A binder for this site on Prostate and testis expressed 4 faces a mixed chemical problem. The surface is built from short strands and loops, where aromatic and aliphatic side chains lie among charged groups and exposed backbone. Covering the greasy parts sheds water favorably, but any polar group buried along the way needs a new partner.

The target sequence: IRKMNTLLLVSFSLLYLKEVMGLKCNTCIYTEGWKCMAGRGTCIAKENELCSTTAYFRGDKHMYSTHMCKYKCREEESSKRGLLRVTLCCDRNFCNVF

The starting binder, a nanobody: QVQLVESGGGLVQAGGSLRLSCAASGFTFSDYRMRWYRQAPGKEREWVAAIDSISGSTYYADSVKGRFTISRDNAKNTVYLQMNSLKPEDTAVYYCNVLIPDSEGFLIFYWGQGTQVTVSA

Residues are numbered sequentially along each chain, without an antibody numbering scheme. All structures and binding effects described here were computed, and none was measured in a laboratory.

## Step 1: Glu104Ser + Phe109Met

In the binder's CDR3, Glu104 made a backbone-to-backbone hydrogen bond with the target's Trp34, and Phe109 lay against target Phe57 and Leu84. Here the pair lowered predicted binding and was dropped. Ser104 kept the bond, while Met109 traded Leu84 for target Asp60. Binder Arg35 also lost its salt bridge to target Glu75, a possible cost that neither change could be blamed for alone.

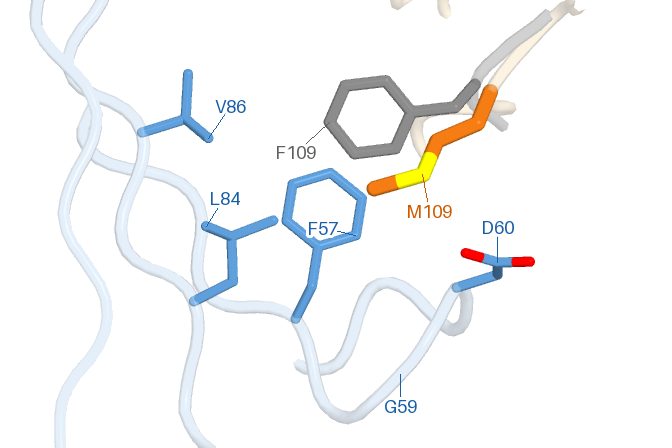
Phe109Met near target Phe57, Asp60 and Leu84, with the old side chain gray, the new one orange and target residues blue. Only one of the repeated predictions is pictured each time, with dashes for its possible hydrogen bonds; a bond that most other predictions lack is treated as absent in the text.

## Step 2: Phe29Asn + Asp31Asn + Asp52Glu + Phe106Tyr

Phe29 and Asp31 in CDR1 had no lasting target contact. Asp52 in CDR2 sat near the like-charged target Asp91, and Phe106 in CDR3 covered target Glu32, Gly33 and His62. In silico, affinity improved, and all four changes were carried forward. Asn29 stayed clear, Tyr106 kept the same neighbors, Glu52 grazed target Cys90 and Cys95, and Asn31 and binder Pro101 reached target Phe98. Less repulsion and extra packing may both have helped.

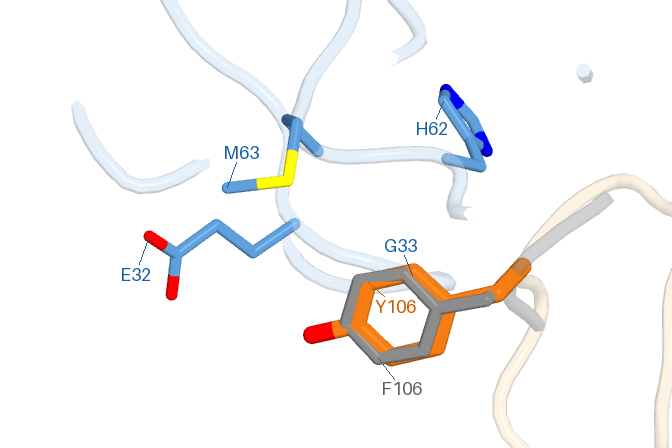
Phe106Tyr beside target Glu32, Gly33, His62 and Met63.

## Step 3: Ser103Glu

Ser103 in CDR3 hydrogen-bonded to target Trp34 through its backbone. The bottom line was that predicted binding was unaffected, so the change was set aside. Glu103 made the same bond, which presumably needed no particular side chain.

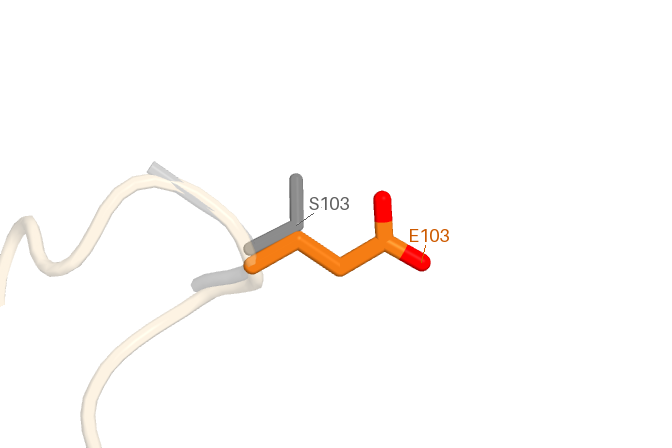
Ser103Glu, with no target residue close enough to draw.

## Step 4: Tyr106Thr

Tyr106 rested on target Glu32, Gly33 and His62. When threonine was introduced, the modelled complex was far weaker, and tyrosine stayed. The binder could no longer be placed reliably. A short, branched side chain probably could not cover the surface that either aromatic ring had spanned.

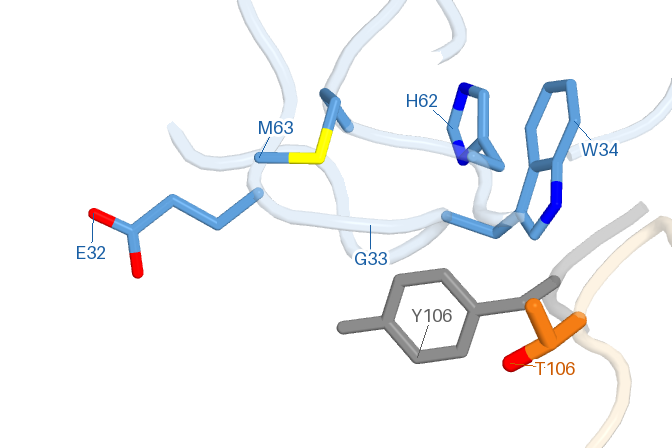
Tyr106Thr with target Glu32, Gly33, Trp34 and His62.

## Step 5: Glu104Thr

Glu104 met target Trp34 backbone to backbone. Predicted affinity following the change was maintained relative to the best design so far, which remained in place. Thr104 preserved the bond, suggesting that the acidic side chain contributed little.

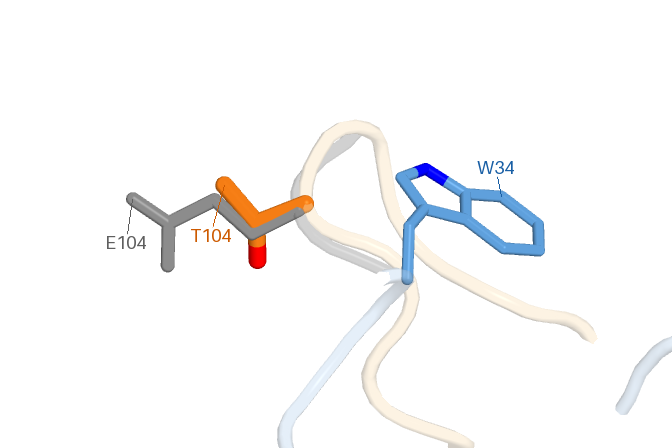
Glu104Thr next to target Trp34.

## Step 6: Ser57Asn + Tyr59Gln + Leu107Gln + Phe109Trp

In CDR2, Ser57 brushed target Asp91 and Arg92, while Tyr59 lay on target Cys90 and hydrogen-bonded to Asp91. In CDR3, Leu107 touched target Phe57, His62 and Phe98, and Phe109 touched Phe57 and Val86. With these changes installed, the nanobody was predicted to be a far inferior binder and was discarded. Its position was uncertain. Polar glutamine among aromatic rings was one plausible problem, though no change was isolated.

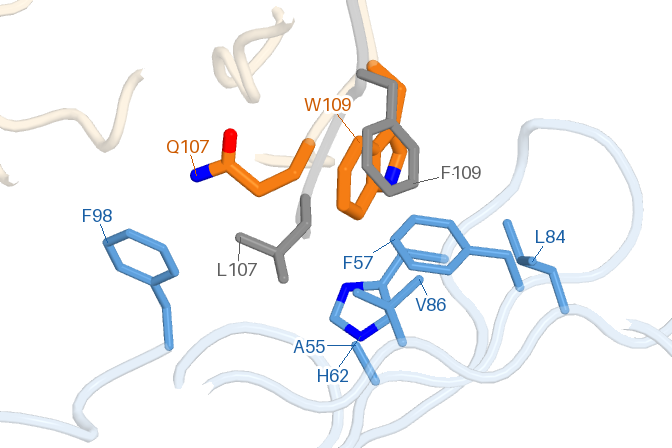
Leu107Gln + Phe109Trp, laid onto the earlier design's pose, near target Phe57, His62, Val86 and Phe98.

## Step 7: Arg33Asn + Arg35Lys + Gly105Gln + Leu107Tyr

Both CDR1 arginines formed salt bridges with target Glu75, and Arg33 also bonded to the backbone of target Cys89. Gly105 skimmed target Gly33, Trp34 and His62, while Leu107 sat among Phe57, His62 and Phe98. Here the changes sharply lowered predicted binding and were not kept. No dependable arrangement emerged. Weaker charge pairing or a crowded CDR3 could each have been responsible.

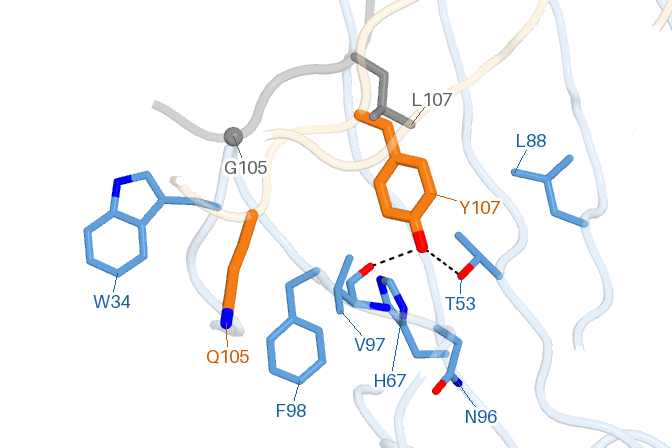
Leu107Tyr + Gly105Gln with target Trp34, Leu88 and Phe98.

## Step 8: Glu52Asp

This change restored the starting residue where Glu52 lightly touched target Cys90 and Cys95. In silico, affinity declined relative to the best design so far, so glutamate stayed. Asp52 gained a salt bridge to target Arg92, but binder Asn31 and Pro101 left target Phe98, and Tyr59 left Cys90. The shorter acid apparently favored a shifted fit, in which a new ion pair did not repay the lost packing.

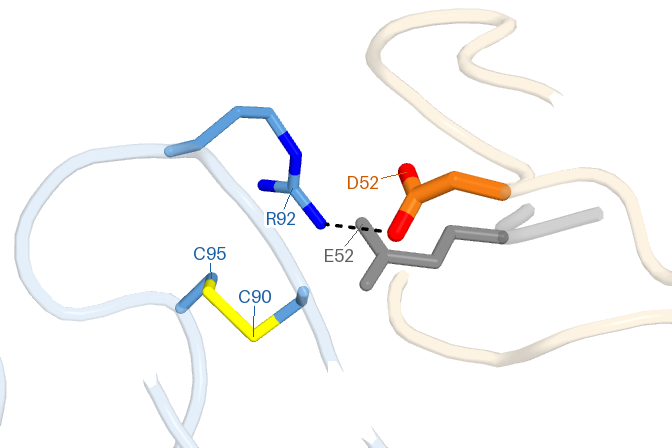
Glu52Asp near target Cys90, Arg92 and Cys95.

## Step 9: Ile100Thr + Ser103Glu

Ile100 in CDR3 had no persistent target contact, and Ser103 made its backbone bond to target Trp34. The bottom line was improved predicted binding, and both changes were carried forward. Thr100 stayed off the target and Glu103 kept the bond, so the contacts did not explain the gain. Because Ser103Glu alone had been neutral, Ile100Thr was implicated, by itself or in combination.

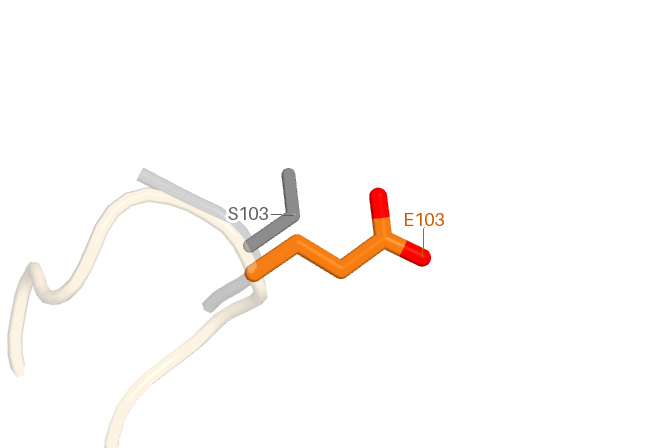
Ser103Glu, with no target residue within drawing range.

## Step 10: Arg33His + Ser57Asp + Leu99Tyr + Leu107Asn

Arg33 engaged target Glu75, Leu88 and Cys89, and Ser57 grazed Asp91 and Arg92. In CDR3, Leu99 leaned on target Leu88, and Leu107 on Phe57, His62 and Phe98. When these changes were introduced, the modelled complex was far weaker, and they were dropped. The variant found no well-defined fit. Losing a positive charge, adding an acid near Asp91 and disturbing the nonpolar packing were all possible causes.

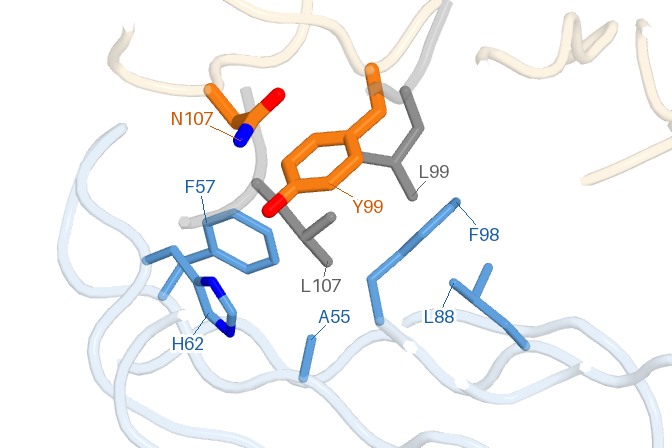
Leu107Asn + Leu99Tyr, laid onto the earlier design's pose, near target Phe57, His62, Leu88 and Phe98.

## Step 11: Phe109Met

Phe109 now contacted target Phe57, Leu84 and Val86. Predicted affinity following the change increased over the best design so far, and methionine was adopted. Met109 touched only Phe57, so added contact was not the explanation. A flexible side chain may have let the loop settle better, although the loss in step 1 suggested that any benefit depended on the other residues present.

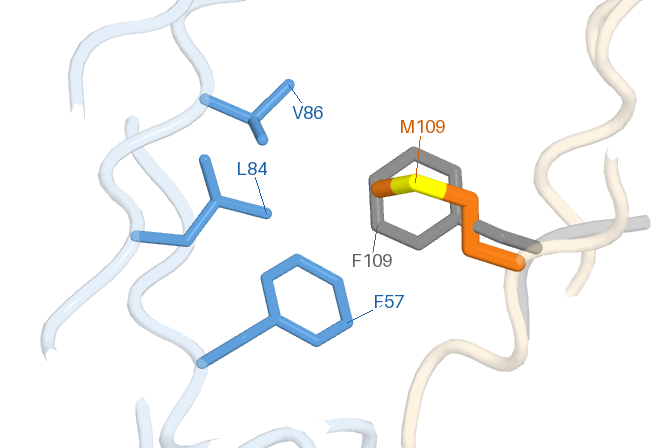
Phe109Met with target Phe57, Leu84 and Val86.

## Step 12: Ser57Lys + Tyr59Leu + Leu99Met + Tyr106Leu

Ser57 hydrogen-bonded to target Arg92, and Tyr59 lay along Cys90 and Asp91, bonding to the latter. Leu99 touched target Leu88, while Tyr106 covered Glu32, Gly33 and His62. With these changes installed, the nanobody was expected to be a far inferior binder and was set aside. It could not be positioned with confidence. Removing the ring at 106 echoed step 4, but lysine near Arg92 or the loss of Tyr59 could also have hurt.

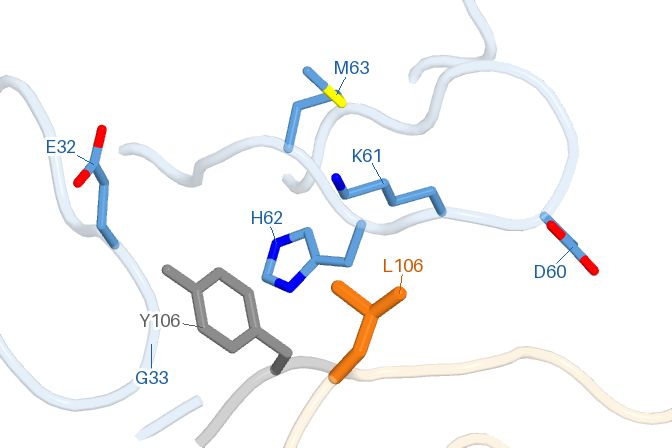
Tyr106Leu, laid onto the earlier design's pose, near target Glu32, Gly33 and His62.

## Step 13: Glu104Ser

Glu104 still shared its backbone bond with target Trp34. Here serine kept predicted binding steady and was not adopted. The bond survived, as it had with threonine. Neither change from step 1 was harmful alone in these later designs, so that loss probably reflected their pairing or the starting background.

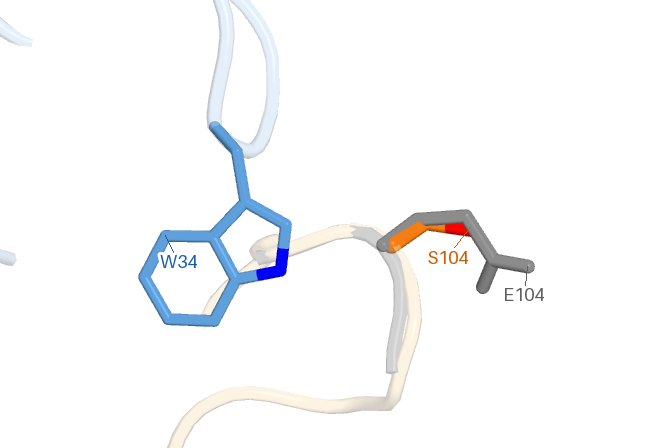
Glu104Ser beside target Trp34.

## Step 14: Arg33Pro

Arg33 paired with target Glu75, lay against Leu88 and bonded to the Cys89 backbone. In silico, affinity fell far below that of the best design so far, and arginine was retained. No trustworthy complex was obtained. Proline offers neither charge nor hydrogen-bond donors, and may also have distorted CDR1. Every variant lacking Arg33 had fared very poorly, consistent with an anchoring role.

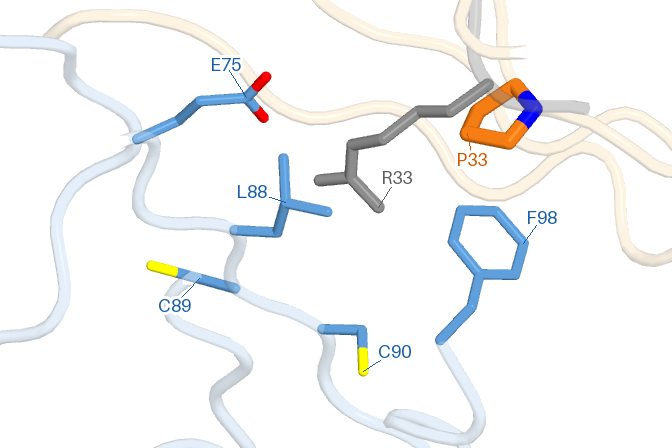
Arg33Pro, laid onto the earlier design's pose, near target Glu75, Leu88 and Cys89.

## Step 15: Glu103Pro + Leu107Ile

Glu103 made a backbone bond to target Trp34. Leu107 nestled among target Phe57, His62 and Phe98, with its own backbone bonded to His62. The bottom line was no real difference in predicted binding, and the pair was not kept. All these contacts persisted. Isoleucine probably fitted because it matches leucine in size and nonpolar character, unlike the earlier replacements.

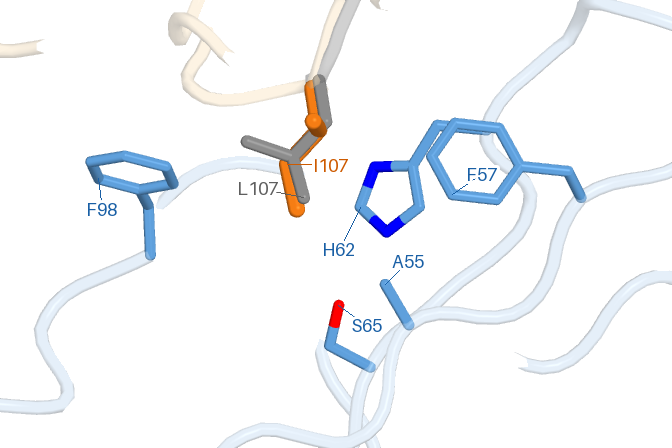
Leu107Ile among target Phe57, His62 and Phe98.

## Step 16: Ala50Pro + Asp102Thr

Ala50 in CDR2 had only glancing contact with target Glu75, as did Asp102 in CDR3 with Trp34. When the pair was introduced, the modelled complex was far weaker, and it was discarded. Both light contacts remained, but binder Arg35 lost target Glu75, Ser57 lost Arg92 and Tyr59 lost Cys90. Proline may have distorted the strand supporting CDR2, though it was not tested alone.

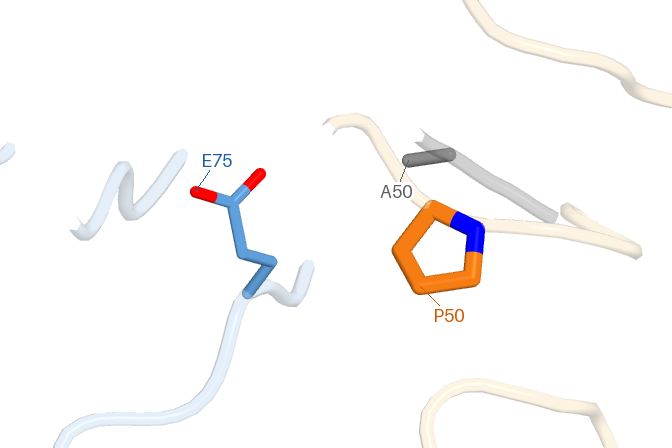
Ala50Pro near target Glu75, with the old binder laid onto the new pose.

## Step 17: Ser55Asn

Ser55 in CDR2 touched target Arg92 and hydrogen-bonded to it. Predicted affinity following the change was maintained, and serine stayed. Asn55 kept the contact without the bond, which was perhaps worth little where water could substitute.

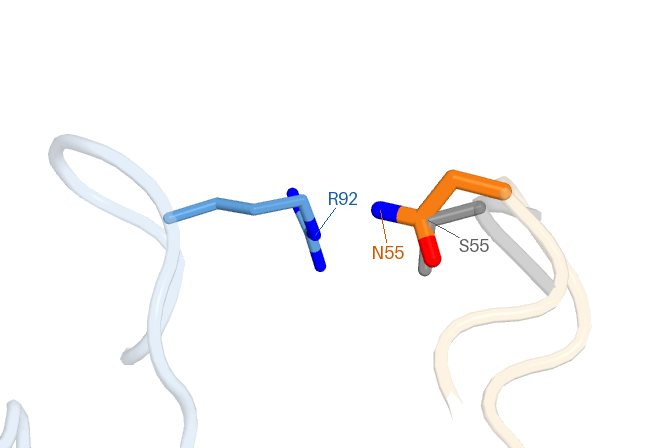
Ser55Asn beside target Arg92.

## Step 18: Asp102Trp + Glu103Tyr

Asp102 brushed target Trp34, and the Glu103 backbone bonded to it. With both aromatics installed, the nanobody was predicted to be an inferior binder, and they were dropped. Neither held a lasting target contact, and binder Tyr59 lost its bond to the target's Asp91 backbone. The bulky pair may have pulled the loop away from Trp34.

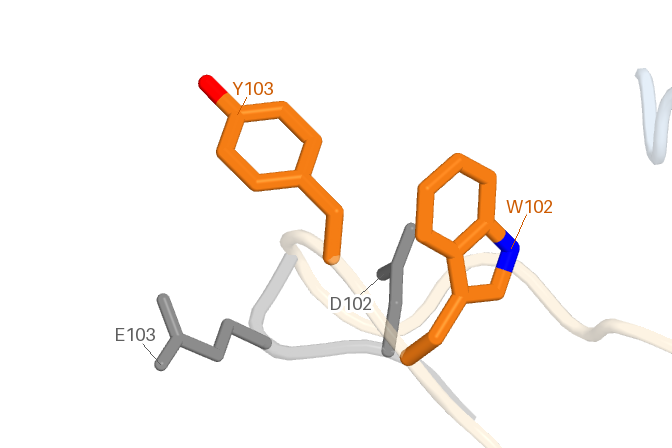
Glu103Tyr + Asp102Trp, with no target residue near enough to be drawn.

## What the predictions favor

The best design overall came from step 11 and carried Phe29Asn + Asp31Asn + Asp52Glu + Ile100Thr + Ser103Glu + Phe106Tyr + Phe109Met. It was predicted to bind far better than the start, with a confidently modelled interface.

Its sequence: QVQLVESGGGLVQAGGSLRLSCAASGFTNSNYRMRWYRQAPGKEREWVAAIESISGSTYYADSVKGRFTISRDNAKNTVYLQMNSLKPEDTAVYYCNVLTPDEEGYLIMYWGQGTQVTVSA

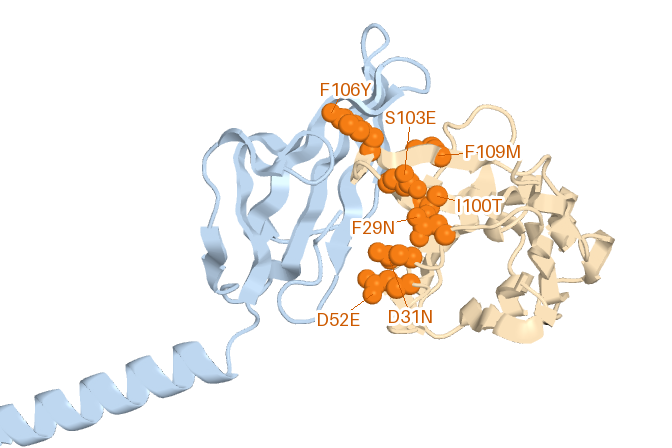
The whole final complex, with the target pale blue, the binder pale orange and side chains that differ from the start as orange spheres.

On the charged side of the site, the predictions favored arginine at binder position 33, with Arg35 joining it at target Glu75. They preferred glutamate to aspartate at 52, which in the final model paired with target Arg92. Binder Tyr59 along target Cys90 and Asp91, and framework Arg45 paired with target Glu77, also contributed contacts, though neither was tested alone.

In CDR3, they favored an aromatic ring at 106 over target Glu32, Gly33 and His62, and leucine or isoleucine at 107 among Phe57, His62 and Phe98. Methionine at 109 suited target Phe57 in the later background, while binder Leu99 and Pro101 added nonpolar packing. Positions 103 and 104 held target Trp34 through their backbones and tolerated several side chains.

The predictions argued against removing Arg33 or the ring at 106. Less certainly, because these changes came in groups, they disfavored polar residues at 107, proline at 50 and paired bulky aromatics at 102 and 103.